The target is a pyrin domain-containing protein from Elopomorpha, and the sequence shown may be one domain of it. Pyrin domains are small helical bundles that typically pair with other pyrin domains in inflammatory signaling.

The site poses a mixed chemical problem. One side is acidic, with E25, E29 and E30 close to two greasy loop residues, L26 and L27. The other side offers R87, H88, N90 and L91. A binder has to satisfy negative charge, cover leucine, and meet a basic, polar edge, all at once.

Target sequence: MYGGSEIKCSAMAGVPGLLASTLDELLAEELKRFRWNLTHDVPLGFCPIPKGKLQNRDVPDTVDQMLDSYGEEGAVKVTLHILKKTRHHNLAQTLEKDYRSVEAHGARDHGQAGSHEKKCSIQAPNH

The binder is a nanobody, a single antibody domain that makes contact mostly through three loops, CDR1 to CDR3. Residues are numbered sequentially along each chain as shown, not by an antibody scheme.

Starting binder sequence: QVQLQESGGGLVQPGGSLRLSCAASGTDISYRPNGWYRQAPGKERELVASISRRGTTYYAESVEGRFTISRDNVKNTLYLQMNSLKPEDTAMYYCRDDRTQSWGQGTQVTVSS

Predicted starting complex, target first:
């Protein structure tokens, strides 16, 4: 009998896989606009990803850049923001629902494992 | 080789309806996002509607509530039902295979009183 450890090695990738499957639903043109928004129109408190890191990137690379820049929770928030702004409301609803399911899967004490909030630094004073 | 054949265009009065079809061969549209595009004279081609692999739809604001995209996986055919047509909907309409970036030849829709 195999009891689960509290840290489960689930076969699902969790947030990375969820973000990838979400972006796979976009046309190539829609993904291009999504990447454009990552450079130009992220929510307040998040740093835009530099254009050079996103140009011509496929879905896995785009997901990796978001996770590196924002962490799991941040990447989901930024993705939801862009999907809603670009009128992909049904896809945003699906992502939000699936993310809640992913959070509920392991337990409510997962905050220690994913505590990496990357926020844009305050820029130098104006001149 | 991917081939896309649009049909169903024509001349219609404002308020009328048309149903466009895009028959695909050489590709399986059931496993990829698909989209309908249009190009009015002198304008760039624009995305009108898309349908994801899982069936999630998107519509441009100018057509939402009037147009419906759908897909018949058995016939490998993409559809666009266009209701409440306006003169502003006059354009050449195209489907596109997202994997190969291939275009169909287009079908003309003309909405005129």
């Amino acid at each position: 009998m195999y009891g689960g450890s509290e840290i489960k090695c689930s076969a699902m990738a969790g947030v990375p896989g969820l973000l990838a499957s979400t972006l796979d639903e976009l046309l190539a043109e829609e993904l291009k606009r999504f990447r454009w928004n990552l450079t130009h129109d992220v929510p307040l408190g998040f740093c835009p990803i530099p254009k050079g890191k996103l140009q011509n990137r496929d879905v896995p690379d785009t997901v990796d850049q978001m996770l590196d820049s924002y962490g799991e929770e941040g990447a989901v928030k930024v993705t939801l923001h862009i999907l809603k702004k670009t009128r992909h409301h049904n896809l945003a609803q699906t992502l939000e629902k699936d993310y809640r399911s992913v959070e509920a899967h392991g337990a409510r004490d997962h905050g220690q494992a994913g505590s990496h909030e990357k926020k844009c630094s305050i820029q130098a004073p104006n001149h | 080789q991917v081939q896309l054949q649009e049909s169903g265009g024509g001349l219609v009065q404002p308020g009328g309806s048309l149903r466009l079809s895009c028959a695909a061969s050489g590709t399986d549209i059931s496993y990829r996002p698909n989209g309908w595009y249009r190009q009015a004279p002198g304008k760039e081609r624009e995305l009108v509607a898309s349908i994801s692999r899982r069936g999630t739809t998107y519509y441009a604001e100018s057509v939402e509530g009037r147009f419906t995209i759908s897909r018949d996986n058995v016939k490998n055919t993409l559809y666009l039902q266009m209701n409440s047509l306006k003169p502003e909907d006059t354009a050449m309409y195209y489907c596109r295979d997202d994997r190969t970036q291939s275009w169909g030849q287009g079908t003309q829709v003309t909405v005129s009183s």

In the starting model, the binder's P33 and L47 cover the leucine patch, S50 hydrogen-bonds to the target's E30, and S52, R53 and R54 gather around the target's E25. Across the site, the binder's T56 rests on N90 and L91, Y58 on R87 and H88, and E64 forms a salt bridge with R87. Nobody has measured binding here: the structures and the effects described are all computed by a structure prediction model. Each candidate below changes the current lead, and the starting design is the first lead.

## Y58F

The first mutation, Y58F, sits in CDR2 and removes only a hydroxyl. Its likely effect is that predicted binding gets neither stronger nor weaker, so the starting design stays the lead. Y58 lies against the target's R87 and H88, and F58 does the same. The model also drops the salt bridge between the binder's R53 and the target's E25, with no visible penalty. The aromatic ring probably does most of the work here, since the hydroxyl can go at little cost.

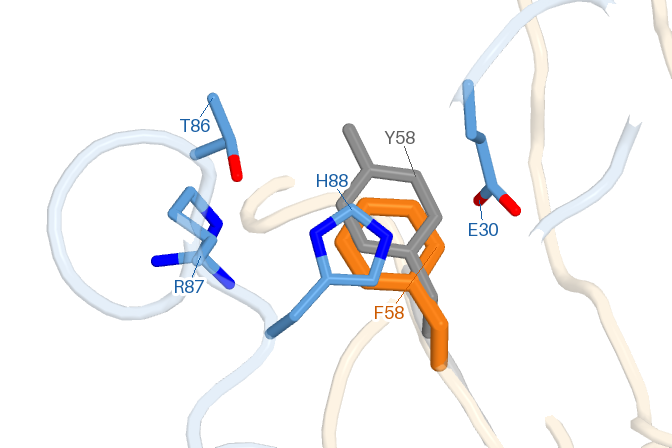
Close-up of Y58F, with the old side chain in gray, the new one in orange and the target's E30, T86, R87 and H88 in blue. Here and below, any dashes link polar atoms that lie close in one sampled model; the text counts only contacts that most of the models share.

## R54F

The next candidate carries R54F, also in CDR2. Checked in silico, it looks like a severe binder downgrade, and the lead is unchanged. R54 packs against the target's E25, forms a salt bridge with it, and adds a hydrogen bond from its own backbone. With F54, the model no longer finds a placement it trusts. The likely reason is charge: phenylalanine cannot replace arginine's positive partner for a glutamate.

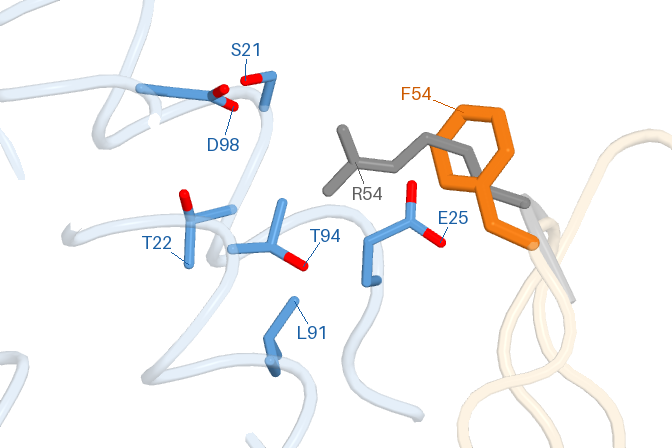
Close-up of R54F with the target's S21, T22, E25, L91, T94 and D98.

## P33K

P33K places a long, positively charged chain in CDR1. When it is introduced into the current lead, predicted binding to the target is greatly weakened, and the candidate is dropped. P33 is compact and sits against the target's E25, L26 and L27. A lysine near E25 might sound attractive, yet the complex loses its reliable pose. One plausible reading is that the longer side chain does not fit where proline did, and that nearby opposite charge does not make up for it.

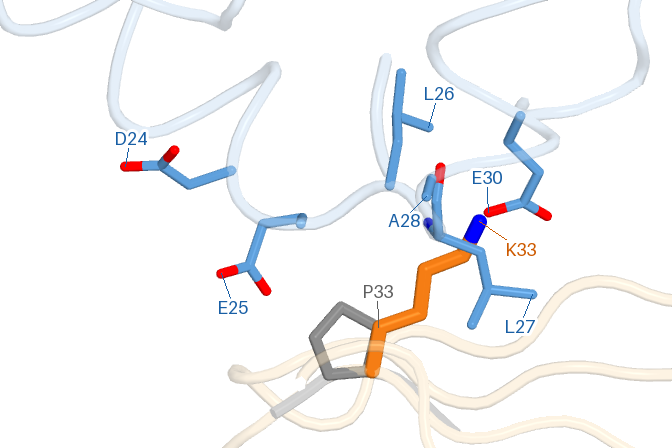
Close-up of P33K, laid onto the earlier design's pose, with the target's D24, E25, L26, L27, A28 and E30.

## S50I

S50I swaps a small polar residue of CDR2 for a branched, greasy one. Against the current lead, the S50I variant loses on predicted affinity by a wide margin, so S50 stays. S50 does two jobs: it touches the target's L27 and hydrogen-bonds to E30. Isoleucine could in principle suit the leucine, but it has no polar group to offer the glutamate, which may be why the modelled interface becomes uncertain.

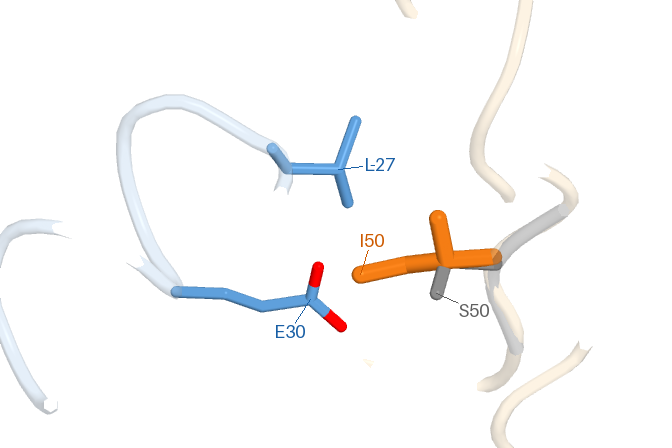
Close-up of S50I, laid onto the earlier design's pose, with the target's L27 and E30.

## T56S

T56S trims one methyl group from CDR2. The entry for this variant reads: binder predicted to be tighter than the current lead. The mutation is kept, and the lead now carries S56. The contacts do not explain the gain. T56 packs on the target's N90 and L91, while S56 hardly reaches either. Counting contacts alone would point the other way, a useful reminder that a contact list is not an energy.

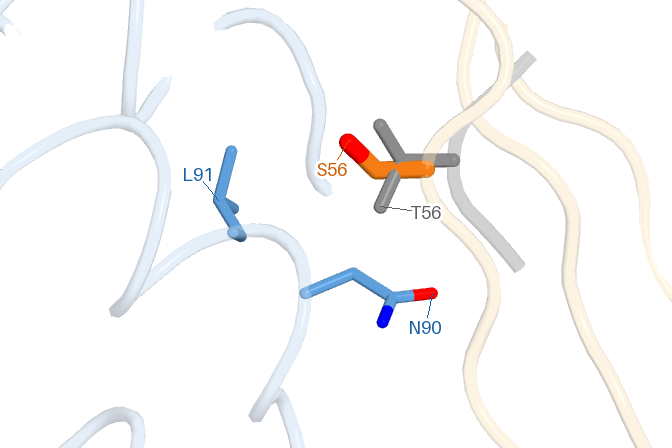
Close-up of T56S with the target's N90 and L91.

## T57S

T57S makes the same small trim one position along. The likely effect is that binding gets weaker, according to the model, and T57 is retained. T57 holds the target's N90 with two hydrogen bonds, one from its backbone and one from its side chain. In S57 both disappear, leaving only marginal contact. Serine still has a hydroxyl, so lost polarity is not the answer; the missing methyl may matter by making this stretch less well held. Neighboring positions can respond differently to the same change.

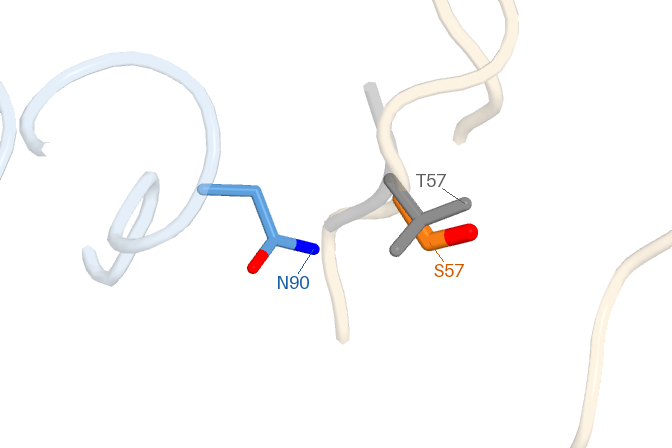
Close-up of T57S with the target's N90.

## S52K

S52K introduces a long positive chain in the middle of CDR2. Checked in silico, it looks like a major binder downgrade, and the lead keeps S52. S52 hydrogen-bonds to the target's E25 and packs on it. K52 still packs there and gains a salt bridge with E30, while the binder's E64 adds packing on R87. However, P33 loses the target's L26, and R54 loses both its backbone hydrogen bond to E25 and its packing there. The new salt bridge probably costs more in disturbed neighbors than it returns.

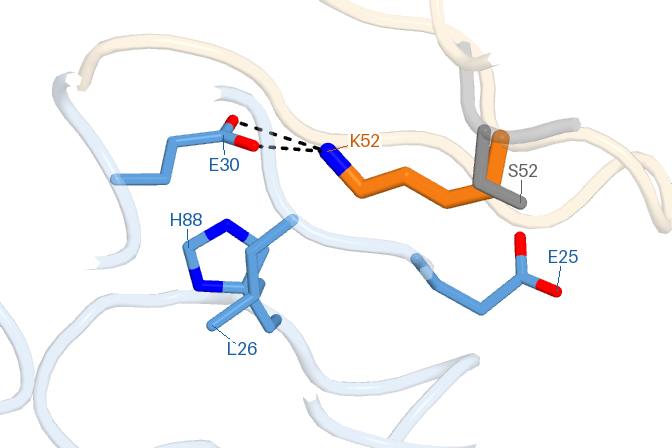
Close-up of S52K with the target's E25, L26, E30 and H88.

## S52N

S52N tries a neutral, polar side chain at the same position. When it is introduced into the current lead, predicted binding is weakened, less drastically than with lysine, and the mutation is not carried forward. N52 still packs on the target's E25, but the hydrogen bond made by S52 is gone. R54 again loses its backbone hydrogen bond and packing on E25. Since asparagine is polar too, its larger size is the likelier problem.

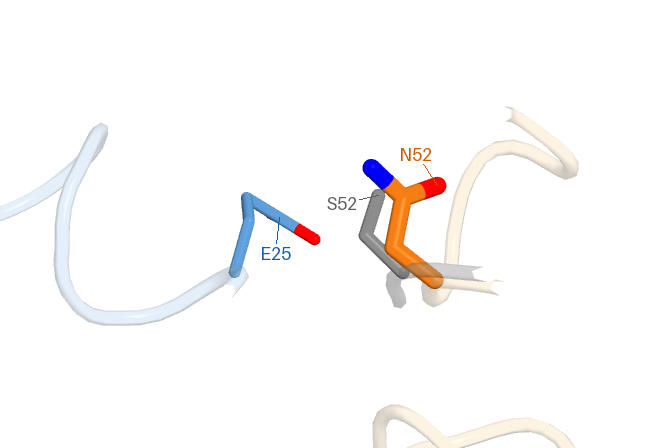
Close-up of S52N with the target's E25.

## S52D

S52D is close to asparagine in size but brings a negative charge. Against the current lead, the S52D variant loses heavily on predicted affinity, and S52 remains. D52 packs on the target's E25, so two negative charges now sit close together. P33 loses L26, and R54 loses the same two contacts as in the asparagine variant. Repulsion between like charges probably adds to the cost of size.

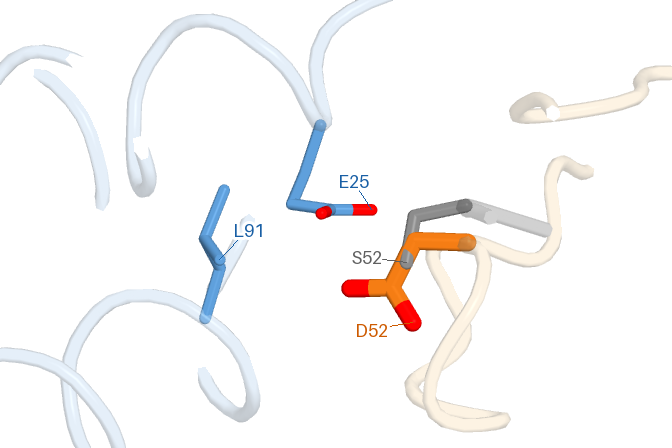
Close-up of S52D with the target's E25 and L91.

## Q101H

Q101H moves to CDR3, at the margin of the interface. The entry reads: binder predicted to be looser than the current lead. Q101 is therefore kept. The contacts offer no explanation, because glutamine and histidine alike only graze the target's A28. Whatever drives the drop, it is not visible in the list of contacts.

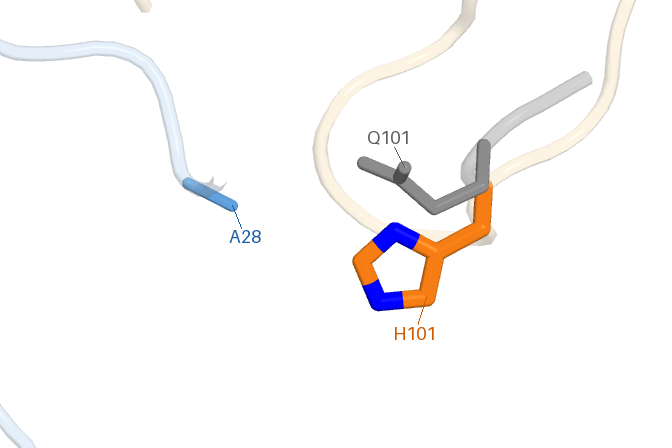
Close-up of Q101H with the target's A28.

## P33M

P33M returns to CDR1 with a long, flexible, greasy side chain. Its likely effect is that binding gets much weaker in the model's estimate, and P33 stays in the lead. Methionine might be expected to enjoy the target's L26 and L27, which P33 already covers along with E25. Instead the predicted pose is no longer dependable. Lysine fails here as well, so length looks like a more likely common fault than charge or polarity.

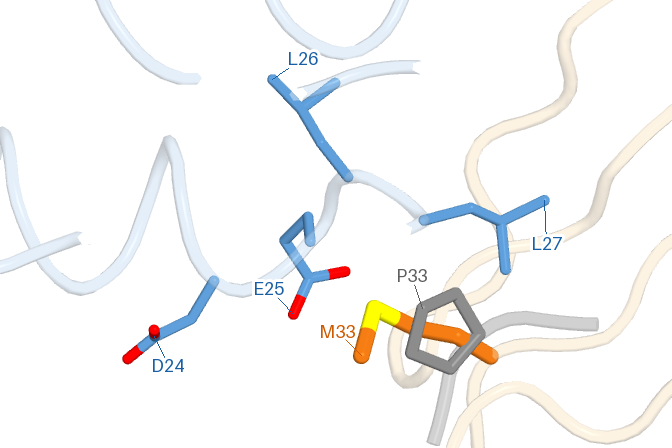
Close-up of P33M with the target's D24, E25, L26 and L27.

## P33N

P33N offers a shorter, polar side chain at the same position. Checked in silico, it looks like a binder upgrade, and the lead now carries N33 together with S56. P33 could only pack on the target's E25, L26 and L27. N33 keeps the packing on E25 and L27, and its side chain hydrogen-bonds to the backbone of D24, E25 and L26. A compact side chain that can hydrogen-bond probably suits exposed backbone better than proline, which has no polar group in its side chain.

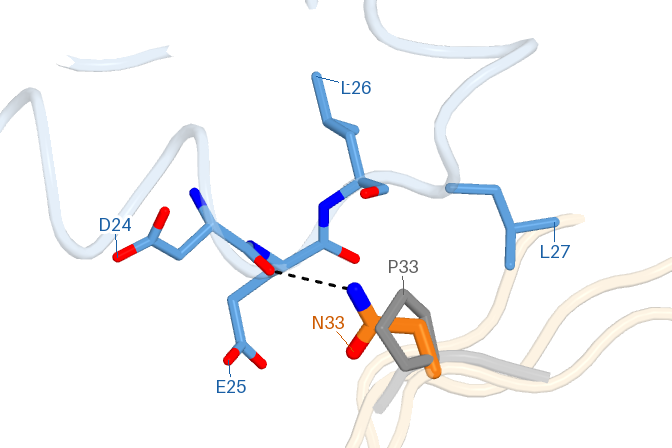
Close-up of P33N with the target's D24, E25, L26 and L27.

## Y58N

Y58N replaces the aromatic ring in CDR2 with a small polar group. When it is introduced into the current lead, binding to the target is weakened, by the model's reckoning, and Y58 stays. N58 still packs on the target's R87 and H88 and even gains hydrogen bonds to H88 and to the backbone of T86. Elsewhere, N33 loses its bond to the backbone of L26, and T57 loses both bonds to N90. Given that phenylalanine is tolerated here, the lost ring is the likeliest culprit.

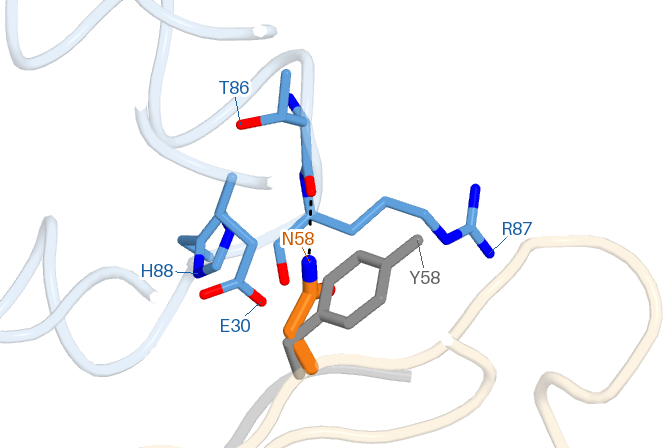
Close-up of Y58N with the target's E30, T86, R87 and H88.

## N33F

N33F puts a large aromatic ring at the CDR1 position that now holds asparagine. Against the current lead, the N33F variant loses on predicted affinity, and by a lot, so N33 stays. The mutation removes the side chain that bonds to the backbone of the target's D24, E25 and L26, and no trustworthy pose replaces it. Phenylalanine is both bulky and unable to hydrogen-bond through its side chain, a poor match on either count.

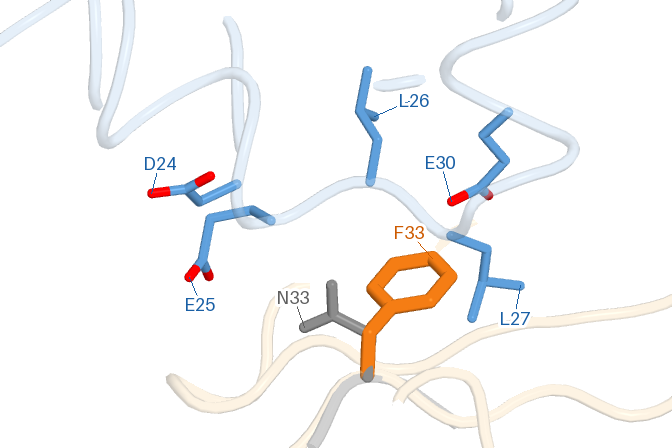
Close-up of N33F, laid onto the earlier design's pose, with the target's D24, E25, L26, L27 and E30.

## S52K, now beside N33

S52K is tested again, this time in a lead that has N33. The entry reads: binder predicted to be far looser than the current lead. S52 holds its place, with its hydrogen bond to the target's E25 and its packing there. Earlier, K52 at least had a defined salt bridge with E30; now the model gives no confident arrangement at all. The change at position 33 does not rescue lysine, which fits the idea that a long chain is unwelcome here.

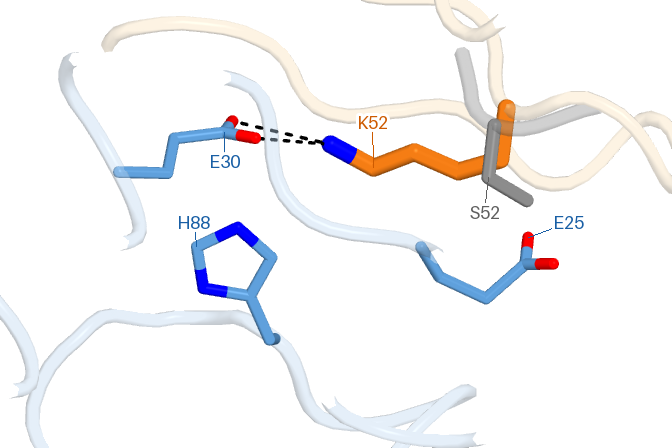
Close-up of S52K with the target's E25, E30 and H88.

## S52G

S52G removes the side chain altogether. The likely effect is that binding gets stronger, again as a prediction, and the mutation joins the lead. G52 gives up the hydrogen bond and packing on the target's E25, leaving only slight contact, and R53 loses its salt bridge with E25. In exchange, S56 gains a hydrogen bond to E25. Taking away bulk at 52 may let neighboring residues settle better, consistent with the poor showing of every larger side chain tried there.

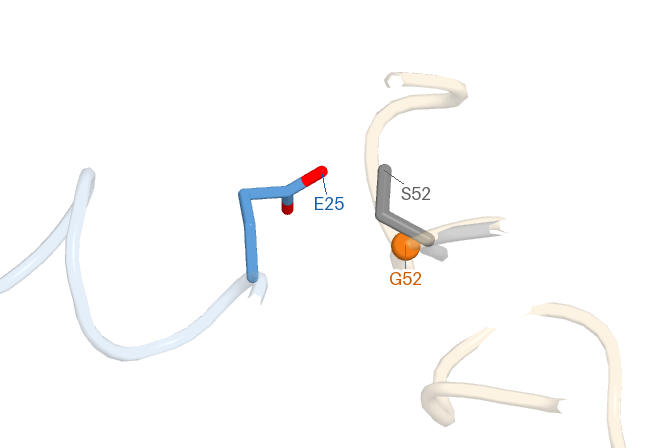
Close-up of S52G with the target's E25.

## The final lead

The best design overall carries T56S, P33N and S52G, and is predicted to bind far better than the starting one.

Final binder sequence: QVQLQESGGGLVQPGGSLRLSCAASGTDISYRNNGWYRQAPGKERELVASIGRRGSTYYAESVEGRFTISRDNVKNTLYLQMNSLKPEDTAMYYCRDDRTQSWGQGTQVTVSS

Its modelled interface is confident. N33 bonds to the target's backbone at D24, E25 and L26. R54 keeps its salt bridge with E25 and also reaches S21, while S56 hydrogen-bonds to E25 and touches L91. T57 holds N90, and Y58 covers R87 and H88.

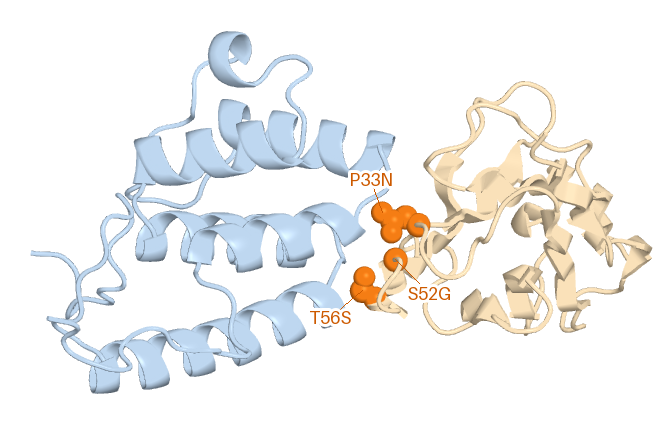
The whole final complex, with the target in pale blue, the binder in pale orange, and the side chains that differ from the start as orange spheres.

## What this target wants from a binder

The predictions favor a binder that answers the acidic patch with one well-placed positive charge and keeps its neighbors small. Position 54 carries that charge: arginine pairs with the target's E25, and phenylalanine fails. Position 50 favors serine, which can serve both L27 and E30, over isoleucine.

Position 33 favors asparagine, compact and able to hydrogen-bond to the target's backbone. Proline is acceptable but weaker, while lysine, methionine and phenylalanine all fare badly. Position 52 favors no side chain at all. Serine is second best, asparagine is worse, and aspartate and lysine are worse still, though only lysine was tried both before and after N33 arrived.

On the basic, polar edge, position 58 wants an aromatic ring against R87 and H88, with or without the hydroxyl. Position 57 favors threonine, which holds N90, while position 56 favors serine for reasons the contacts leave open. At position 101, glutamine is preferred to histidine, also without a clear cause. L47, E61, E64 and D98 make contacts too, but they were never varied, so their importance is untested.

The main thing to avoid is adding length or charge simply because an opposite charge lies nearby. At positions 33 and 52, lysine sits close to glutamates and is still predicted to do badly. On this surface, fit appears to come before charge.